The target is a universal stress protein from Actinomycetota.

Target sequence: MPFERILVAVDGSESSNRALAKALELASLTGAELHALAVEGPLPAYAATVGEVDEVKREKDAFFRRLASGVRARADAAGVPIAVDIRPGHAAELIVRVAAERGADLIVLGRRGHFLRDHLLGSTADRVTESADCPVMIVK

Starting binder sequence: DLIEEFKAKLKSFDLDVIGPVKTDDKDIIRFFVQVSDDILIRLPVDEQGTEEGLEEMIEIIKRLLRIFGKQEDKEKQ

Predicted structure:
Amino acid sequence: MPFERILVAVDGSESSNRALAKALELASLTGAELHALAVEGPLPAYAATVGEVDEVKREKDAFFRRLASGVRARADAAGVPIAVDIRPGHAAELIVRVAAERGADLIVLGRRGHFLRDHLLGSTADRVTESADCPVMIVK
Amino acid sequence: DLIEEFKAKLKSFDLDVIGPVKTDDKDIIRFFVQVSDDILIRLPVDEQGTEEGLEEMIEIIKRLLRIFGKQEDKEKQ
Repeated sequence: MPFERILVAVDGSESSNRALAKALELASLTGAELHALAVEGPLPAYAATVGEVDEVKREKDAFFRRLASGVRARADAAGVPIAVDIRPGHAAELIVRVAAERGADLIVLGRRGHFLRDHLLGSTADRVTESADCPVMIVK
Repeated sequence: DLIEEFKAKLKSFDLDVIGPVKTDDKDIIRFFVQVSDDILIRLPVDEQGTEEGLEEMIEIIKRLLRIFGKQEDKEKQ
């Protein structure tokens, strides 16, 4: 019955932070295992030079370390064990794949703005809800 | 039929239900349920859904309403 394995997608945005907060609350109340997936987006367009590429890579590595540390700190403060997985790739495909790999029975995502203004959601959330085999909770 | 019974049970919780929405694959019917102002849930329900699978989805909704739902919805628990 209720959730045993929850996957939450995080990217450091405010919407993903709200999604993480809901996932932590749910895991705390149900005892579910909680896994966070950090999806690494593409490099910014301004990283075209060789020197800027090295700096952007260093900043990217630091960003992921801070993101993972922040997620673990929030989970510790909530008394919830968490595993943090960082992977580069296409966000929706990766979220669905990792959920299947880990046997998640709930996926938790953040969504900026309006649930119904632009049809259902946003492009990543729309694609995850189309492909996932388990319930998907979308947090505004 | 089971899908209509499922819809009726969701409506008994006074929930906003969007769907069913079919995917391109047609094997999965999707219901979207708004649990609170800031939480929307997508439930995967196969077109050939079983009574056991639909009951599991109902229990999921009941649990989420208890935890996150509006005050009126909680009182119906």

All structures and binding effects described here are computational predictions, with no experimental measurement behind them.

## Mutant 1: E59W

The E59W mutant is predicted to bring neither gain nor loss. E59, in the binder's second helix, has no stable contact with the target, whereas tryptophan lies against target P2. Aromatic rings often pair well with proline, but this contact seems to add little, and the starting design remains the baseline.

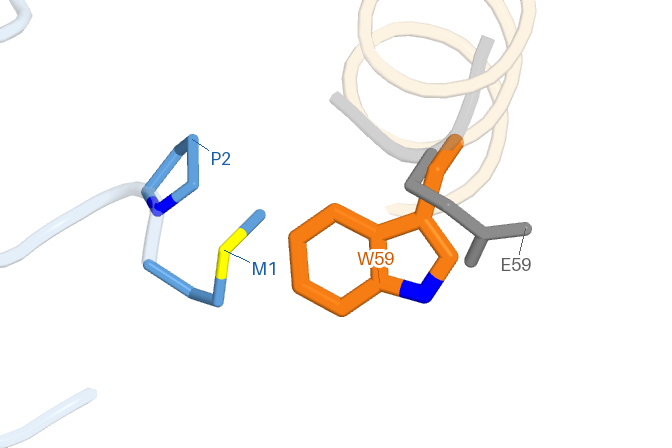
E59W beside target M1 and P2, with the old side chain in gray, the new one in orange and target residues in blue. Throughout, dashed lines are the polar contacts of just the one model drawn; the text counts only contacts that most of the models share.

## Mutant 2: I28V

The binder's first strand receives I28V, and predicted binding is essentially unchanged. Isoleucine only grazes target D133, and the shorter valine only grazes target E130. Elsewhere, binder I18 gains contact with target R117, and binder I41 with target P135, but the baseline stands.

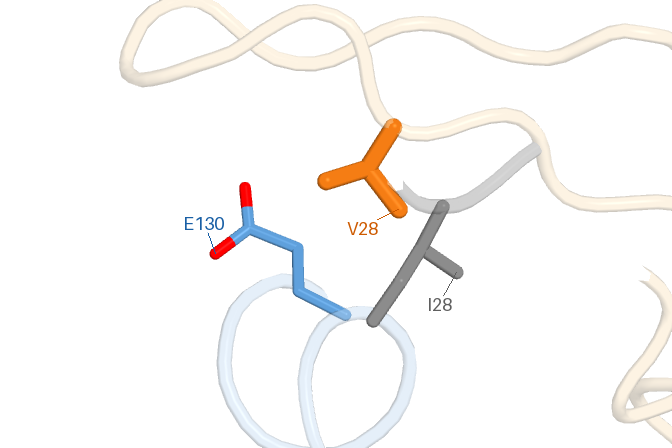
I28V near target E130, with the old binder superimposed on the new pose.

## Mutant 3: D24K

The D24K mutation seems to help predicted binding, and it enters the baseline. Neither residue at this loop position holds a steady contact with the target, so the contacts do not explain the gain. A longer-range effect of reversing the charge is one possibility.

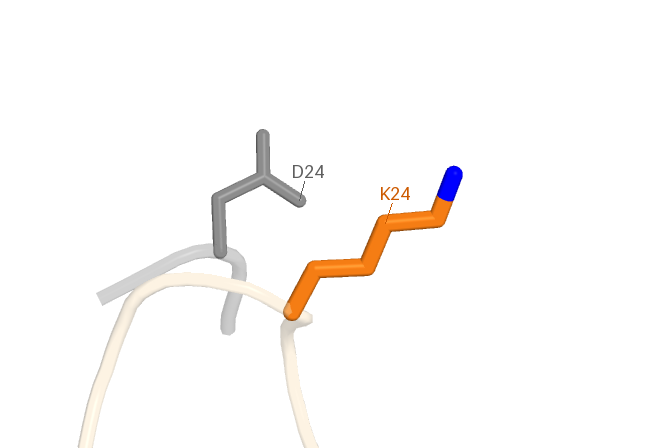
D24K, with no target residue close enough to be drawn.

## Mutant 4: F68A

The F68A mutant is predicted to bind worse and is dropped. From the binder's second helix, F68 rests against target K22, E25, L26 and M137, and alanine keeps none of these contacts. The salt bridge from binder D38 to target K22 also disappears. A methyl group is probably too small to cover this patch.

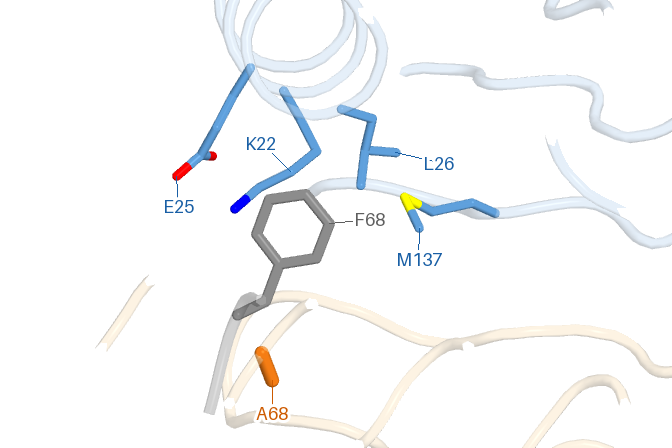
F68A with target K22, E25, L26 and M137.

## Mutant 5: F68M

With F68M at the same position, the computed outcome is no real change, and F68 stays. Methionine also loses the ring's contacts and the D38 salt bridge. Here, however, binder R63 gains target F3, while binder I67 exchanges target L26 for F3 and T30. This repacking may compensate in a way that the alanine mutant does not.

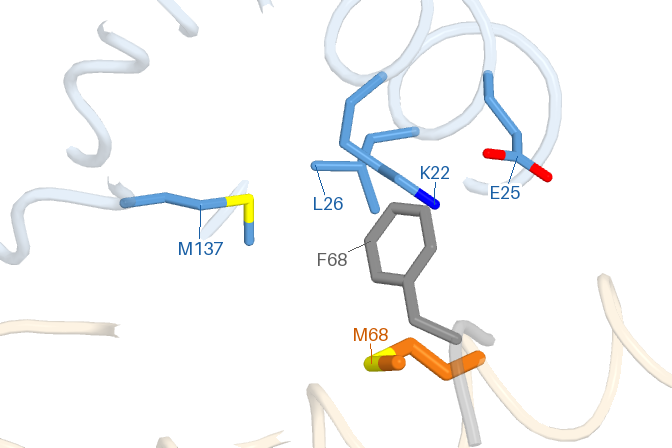
F68M with target K22, E25, L26 and M137.

## Mutant 6: K74E

The K74E mutation appears to do nothing for predicted binding and is not retained. Position 74, in the binder's third helix, has no lasting target contact with either charge, which may explain its indifference.

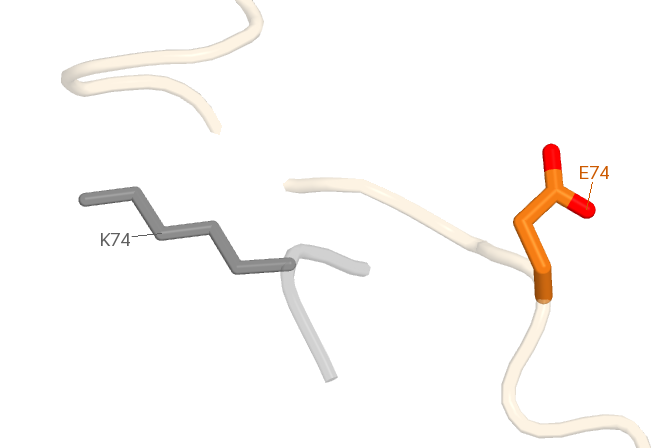
K74E, with the old binder superimposed on the new pose and no target residue near enough to show.

## Mutant 7: K26I+I41W

The K26I+I41W mutant is predicted to bind far worse and is discarded. In the baseline, the binder's loop residue K26 just brushes target S131, while I41, in the second strand, sits against target P135 and M137. The mutant cannot be placed on the target with confidence, so its contacts are unknown. Tryptophan may overcrowd the site of I41, although neither mutation is tested alone.

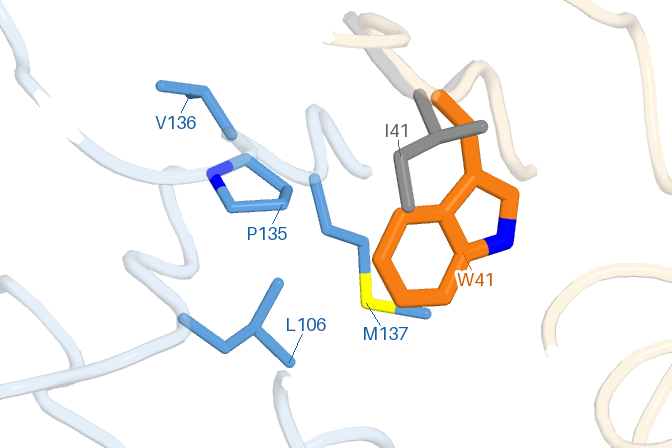
I41W with target L106, P135, V136 and M137.

## Mutant 8: D38E+R63F

The binder receives D38E+R63F, and the predicted outcome is an improvement, making this the new baseline. In the loop, E38 preserves the aspartate's salt bridge to target K22 and its backbone hydrogen bond with target K140. In the second helix, R63 gives up a hydrogen bond to the backbone of target P2, and phenylalanine instead nestles against target M1, P2, F3 and T30.

Binder R30 also gains target E130 and binder M57 gains target P135, while binder I67 leaves target L26. Covering a largely nonpolar patch with an aromatic ring is a plausible source of the gain, but the two mutations cannot be credited separately.

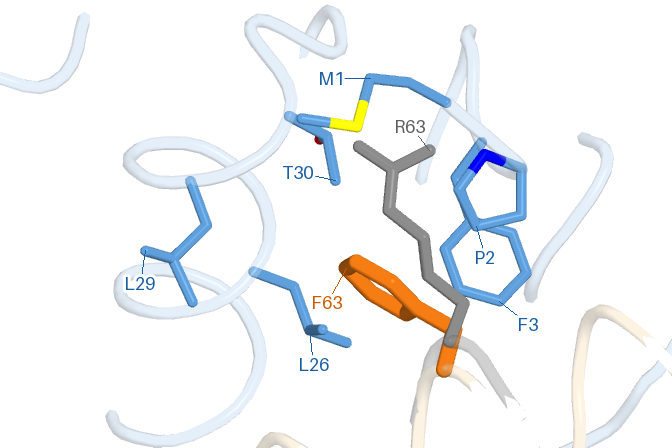
R63F with target M1, P2, F3, L26, L29 and T30.

## Mutant 9: K26S+R42W

The K26S+R42W combination seems to hurt predicted binding and is set aside. In the current baseline, binder K26 forms a salt bridge with target D133 and a hydrogen bond to the backbone of S131; serine makes neither. R42, in the binder's second strand, hydrogen-bonds to the backbone of target T129, A132 and C134. Tryptophan replaces these bonds with packing along the same stretch and keeps the backbone pairing with target V136. Binder P44 also loses target D133, and binder M57 loses target P135. Either mutation could be responsible.

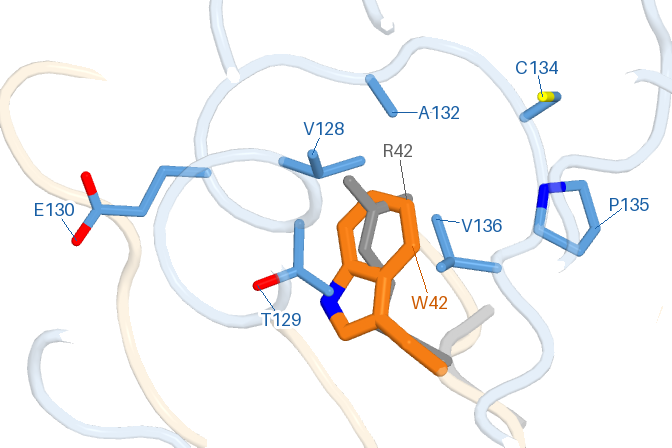
R42W with target V128, T129, E130, A132, C134, P135 and V136.

## Mutant 10: R42E

The R42E mutant shows no predicted gain or loss, leaving the baseline in place. Glutamate retains only the packing on target T129 and the backbone bond with V136, while binder R30 moves into contact with T129. The arginine's additional hydrogen bonds therefore appear dispensable.

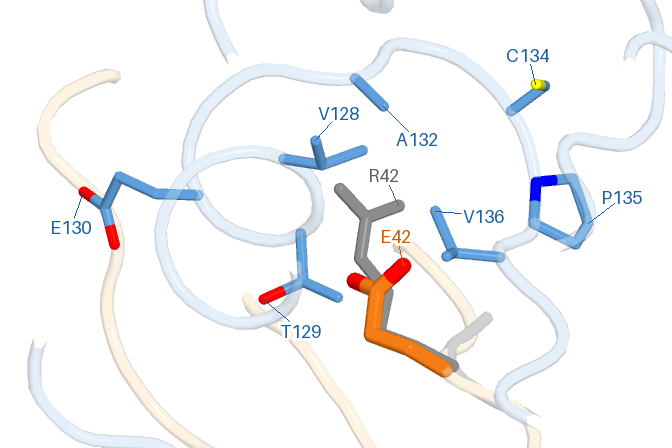
R42E with target V128, T129, E130, A132, C134, P135 and V136.

## Mutant 11: E38K+R42Y

After E38K+R42Y, computed binding is much as before, and neither mutation is kept. K38 loses the salt bridge to target K22, as expected for like charges, but holds the backbone bond with K140. Y42 keeps the V136 pairing, hydrogen-bonds to the backbone of target T129 and A132, and lies against T129, P135 and V136. The salt bridge may matter little, or the tyrosine may offset its loss.

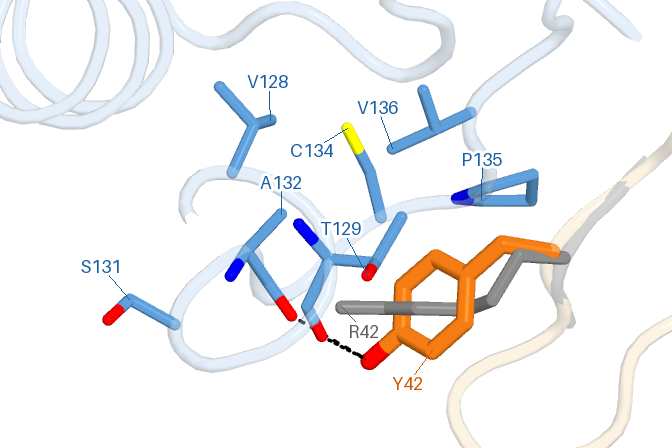
R42Y with target V128, T129, S131, A132, C134, P135 and V136.

## Mutant 12: D37R

The D37R mutation seems to leave predicted binding unaltered and is not adopted. The backbone of D37, in a binder loop, hydrogen-bonds to target K140, whereas arginine finds no steady partner. That bond apparently contributes little.

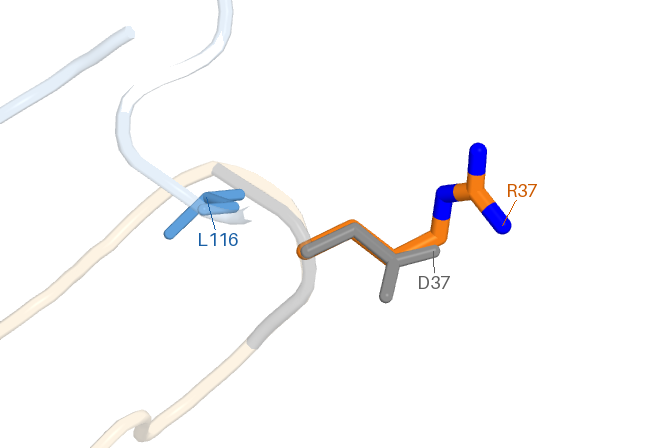
D37R near target L116.

## Mutant 13: K26E+R30M

The K26E+R30M mutant is predicted to be neither better nor worse, so the baseline holds. E26 loses the lysine's links to target S131 and D133. In the binder's first strand, M30 gives up the arginine's salt bridge to target E130 and only skims T129 and E130. Neither salt bridge seems essential, which also suggests that losing the K26 contacts is not enough to explain the decline with K26S+R42W.

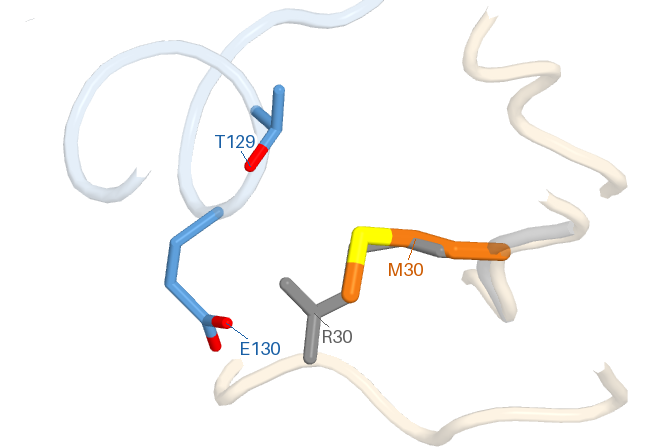
R30M with target T129 and E130.

## Mutant 14: R30G+R42T

The binder receives R30G+R42T, and the predicted outcome is a decline, so the pair is rejected. G30 loses all steady contact with target E130. T42 sheds the arginine's side-chain hydrogen bonds, but still touches target T129, pairs with V136 and adds a bond to its backbone. Since methionine at 30 and glutamate at 42 are tolerated in other mutants, glycine may be loosening the first strand, though its effect is not isolated.

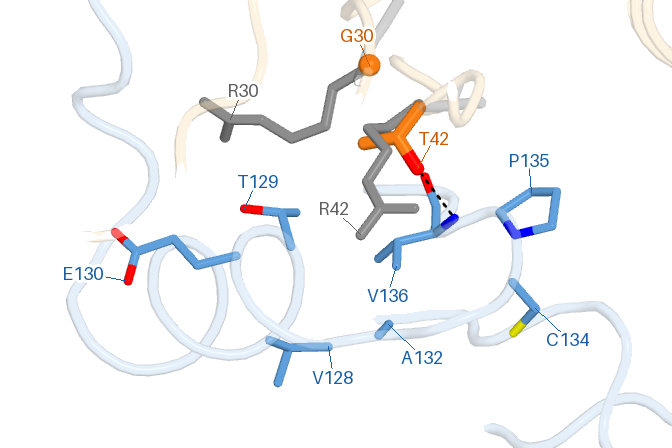
R30G+R42T with target V128, T129, E130, A132, C134, P135 and V136.

## Mutant 15: K26P

The K26P mutation appears to harm predicted binding and is not carried forward. Proline loses the bonds to target S131 and D133; binder L43 also leaves target P135, while binder F32 gains target L121. K26E+R30M loses the same lysine bonds without penalty, so the constraint that proline places on the loop is a likelier cause.

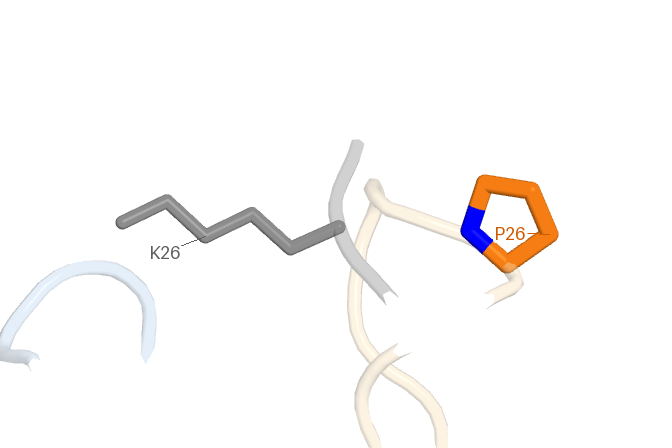
K26P, with the old binder superimposed on the new pose and no target residue within drawing distance.

## Mutant 16: R42V

The R42V mutant is predicted to bind better and becomes the baseline. Valine keeps only the packing on target T129 and the backbone bond with V136. Binder R30 now touches and hydrogen-bonds to T129, while binder F32 loses T129 and binder P44 loses target D133. Because the neutral R42E has much the same contacts, these alone do not explain the gain. Valine's nonpolar, strand-favoring character may help, although the similarly branched threonine accompanies a decline when paired with R30G.

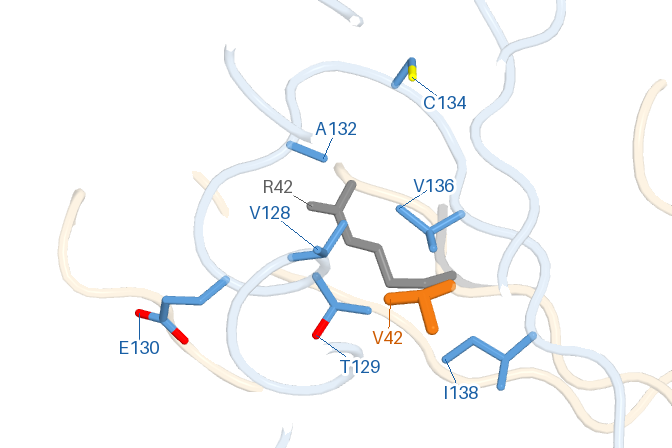
R42V with target V128, T129, E130, A132, C134, V136 and I138.

## The final design

The best design carries D24K+D38E+R42V+R63F. It is predicted to bind far better than the starting binder, with a confidently modelled interface.

Final binder sequence: DLIEEFKAKLKSFDLDVIGPVKTKDKDIIRFFVQVSDEILIVLPVDEQGTEEGLEEMIEIIKFLLRIFGKQEDKEKQ

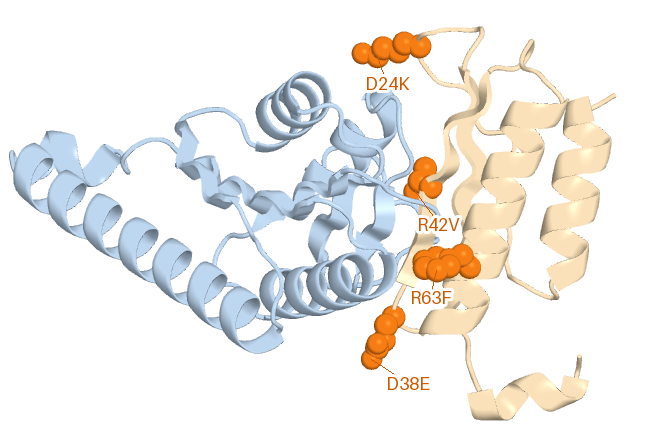
The final complex, with the target in pale blue, the binder in pale orange and side chains that differ from the start as orange spheres.

The predictions favor a binder that pairs with the target's C-terminal strand, through backbone hydrogen bonds from binder positions 38, 40 and 42 to target K140, I138 and V136. Nonpolar side chains line this pairing: binder I39, I41, L43 and P44 cover target P135 and M137 between them, and binder L40 meets target F115 and I138. Position 42 accepts several kinds of side chain but fares best with compact valine against target T129.

The binder's second helix supplies another hydrophobic surface, with I60 and F63 on the target's N-terminus, L64 on target M137, I67 on target L29 and F68 on target K22, E25 and L26. An aromatic ring appears to suit position 63, while 68 seems to need a large nonpolar residue, either phenylalanine or methionine. Lysine is favored over aspartate at binder position 24, whose backbone bonds to target E130 in the final model, whereas the salt bridges from positions 26, 30 and 38 appear replaceable.

The predictions argue against alanine at 68 and proline at 26. Tryptophan at 41 or 42 and glycine at 30 also warrant caution, although each is seen only alongside a second mutation.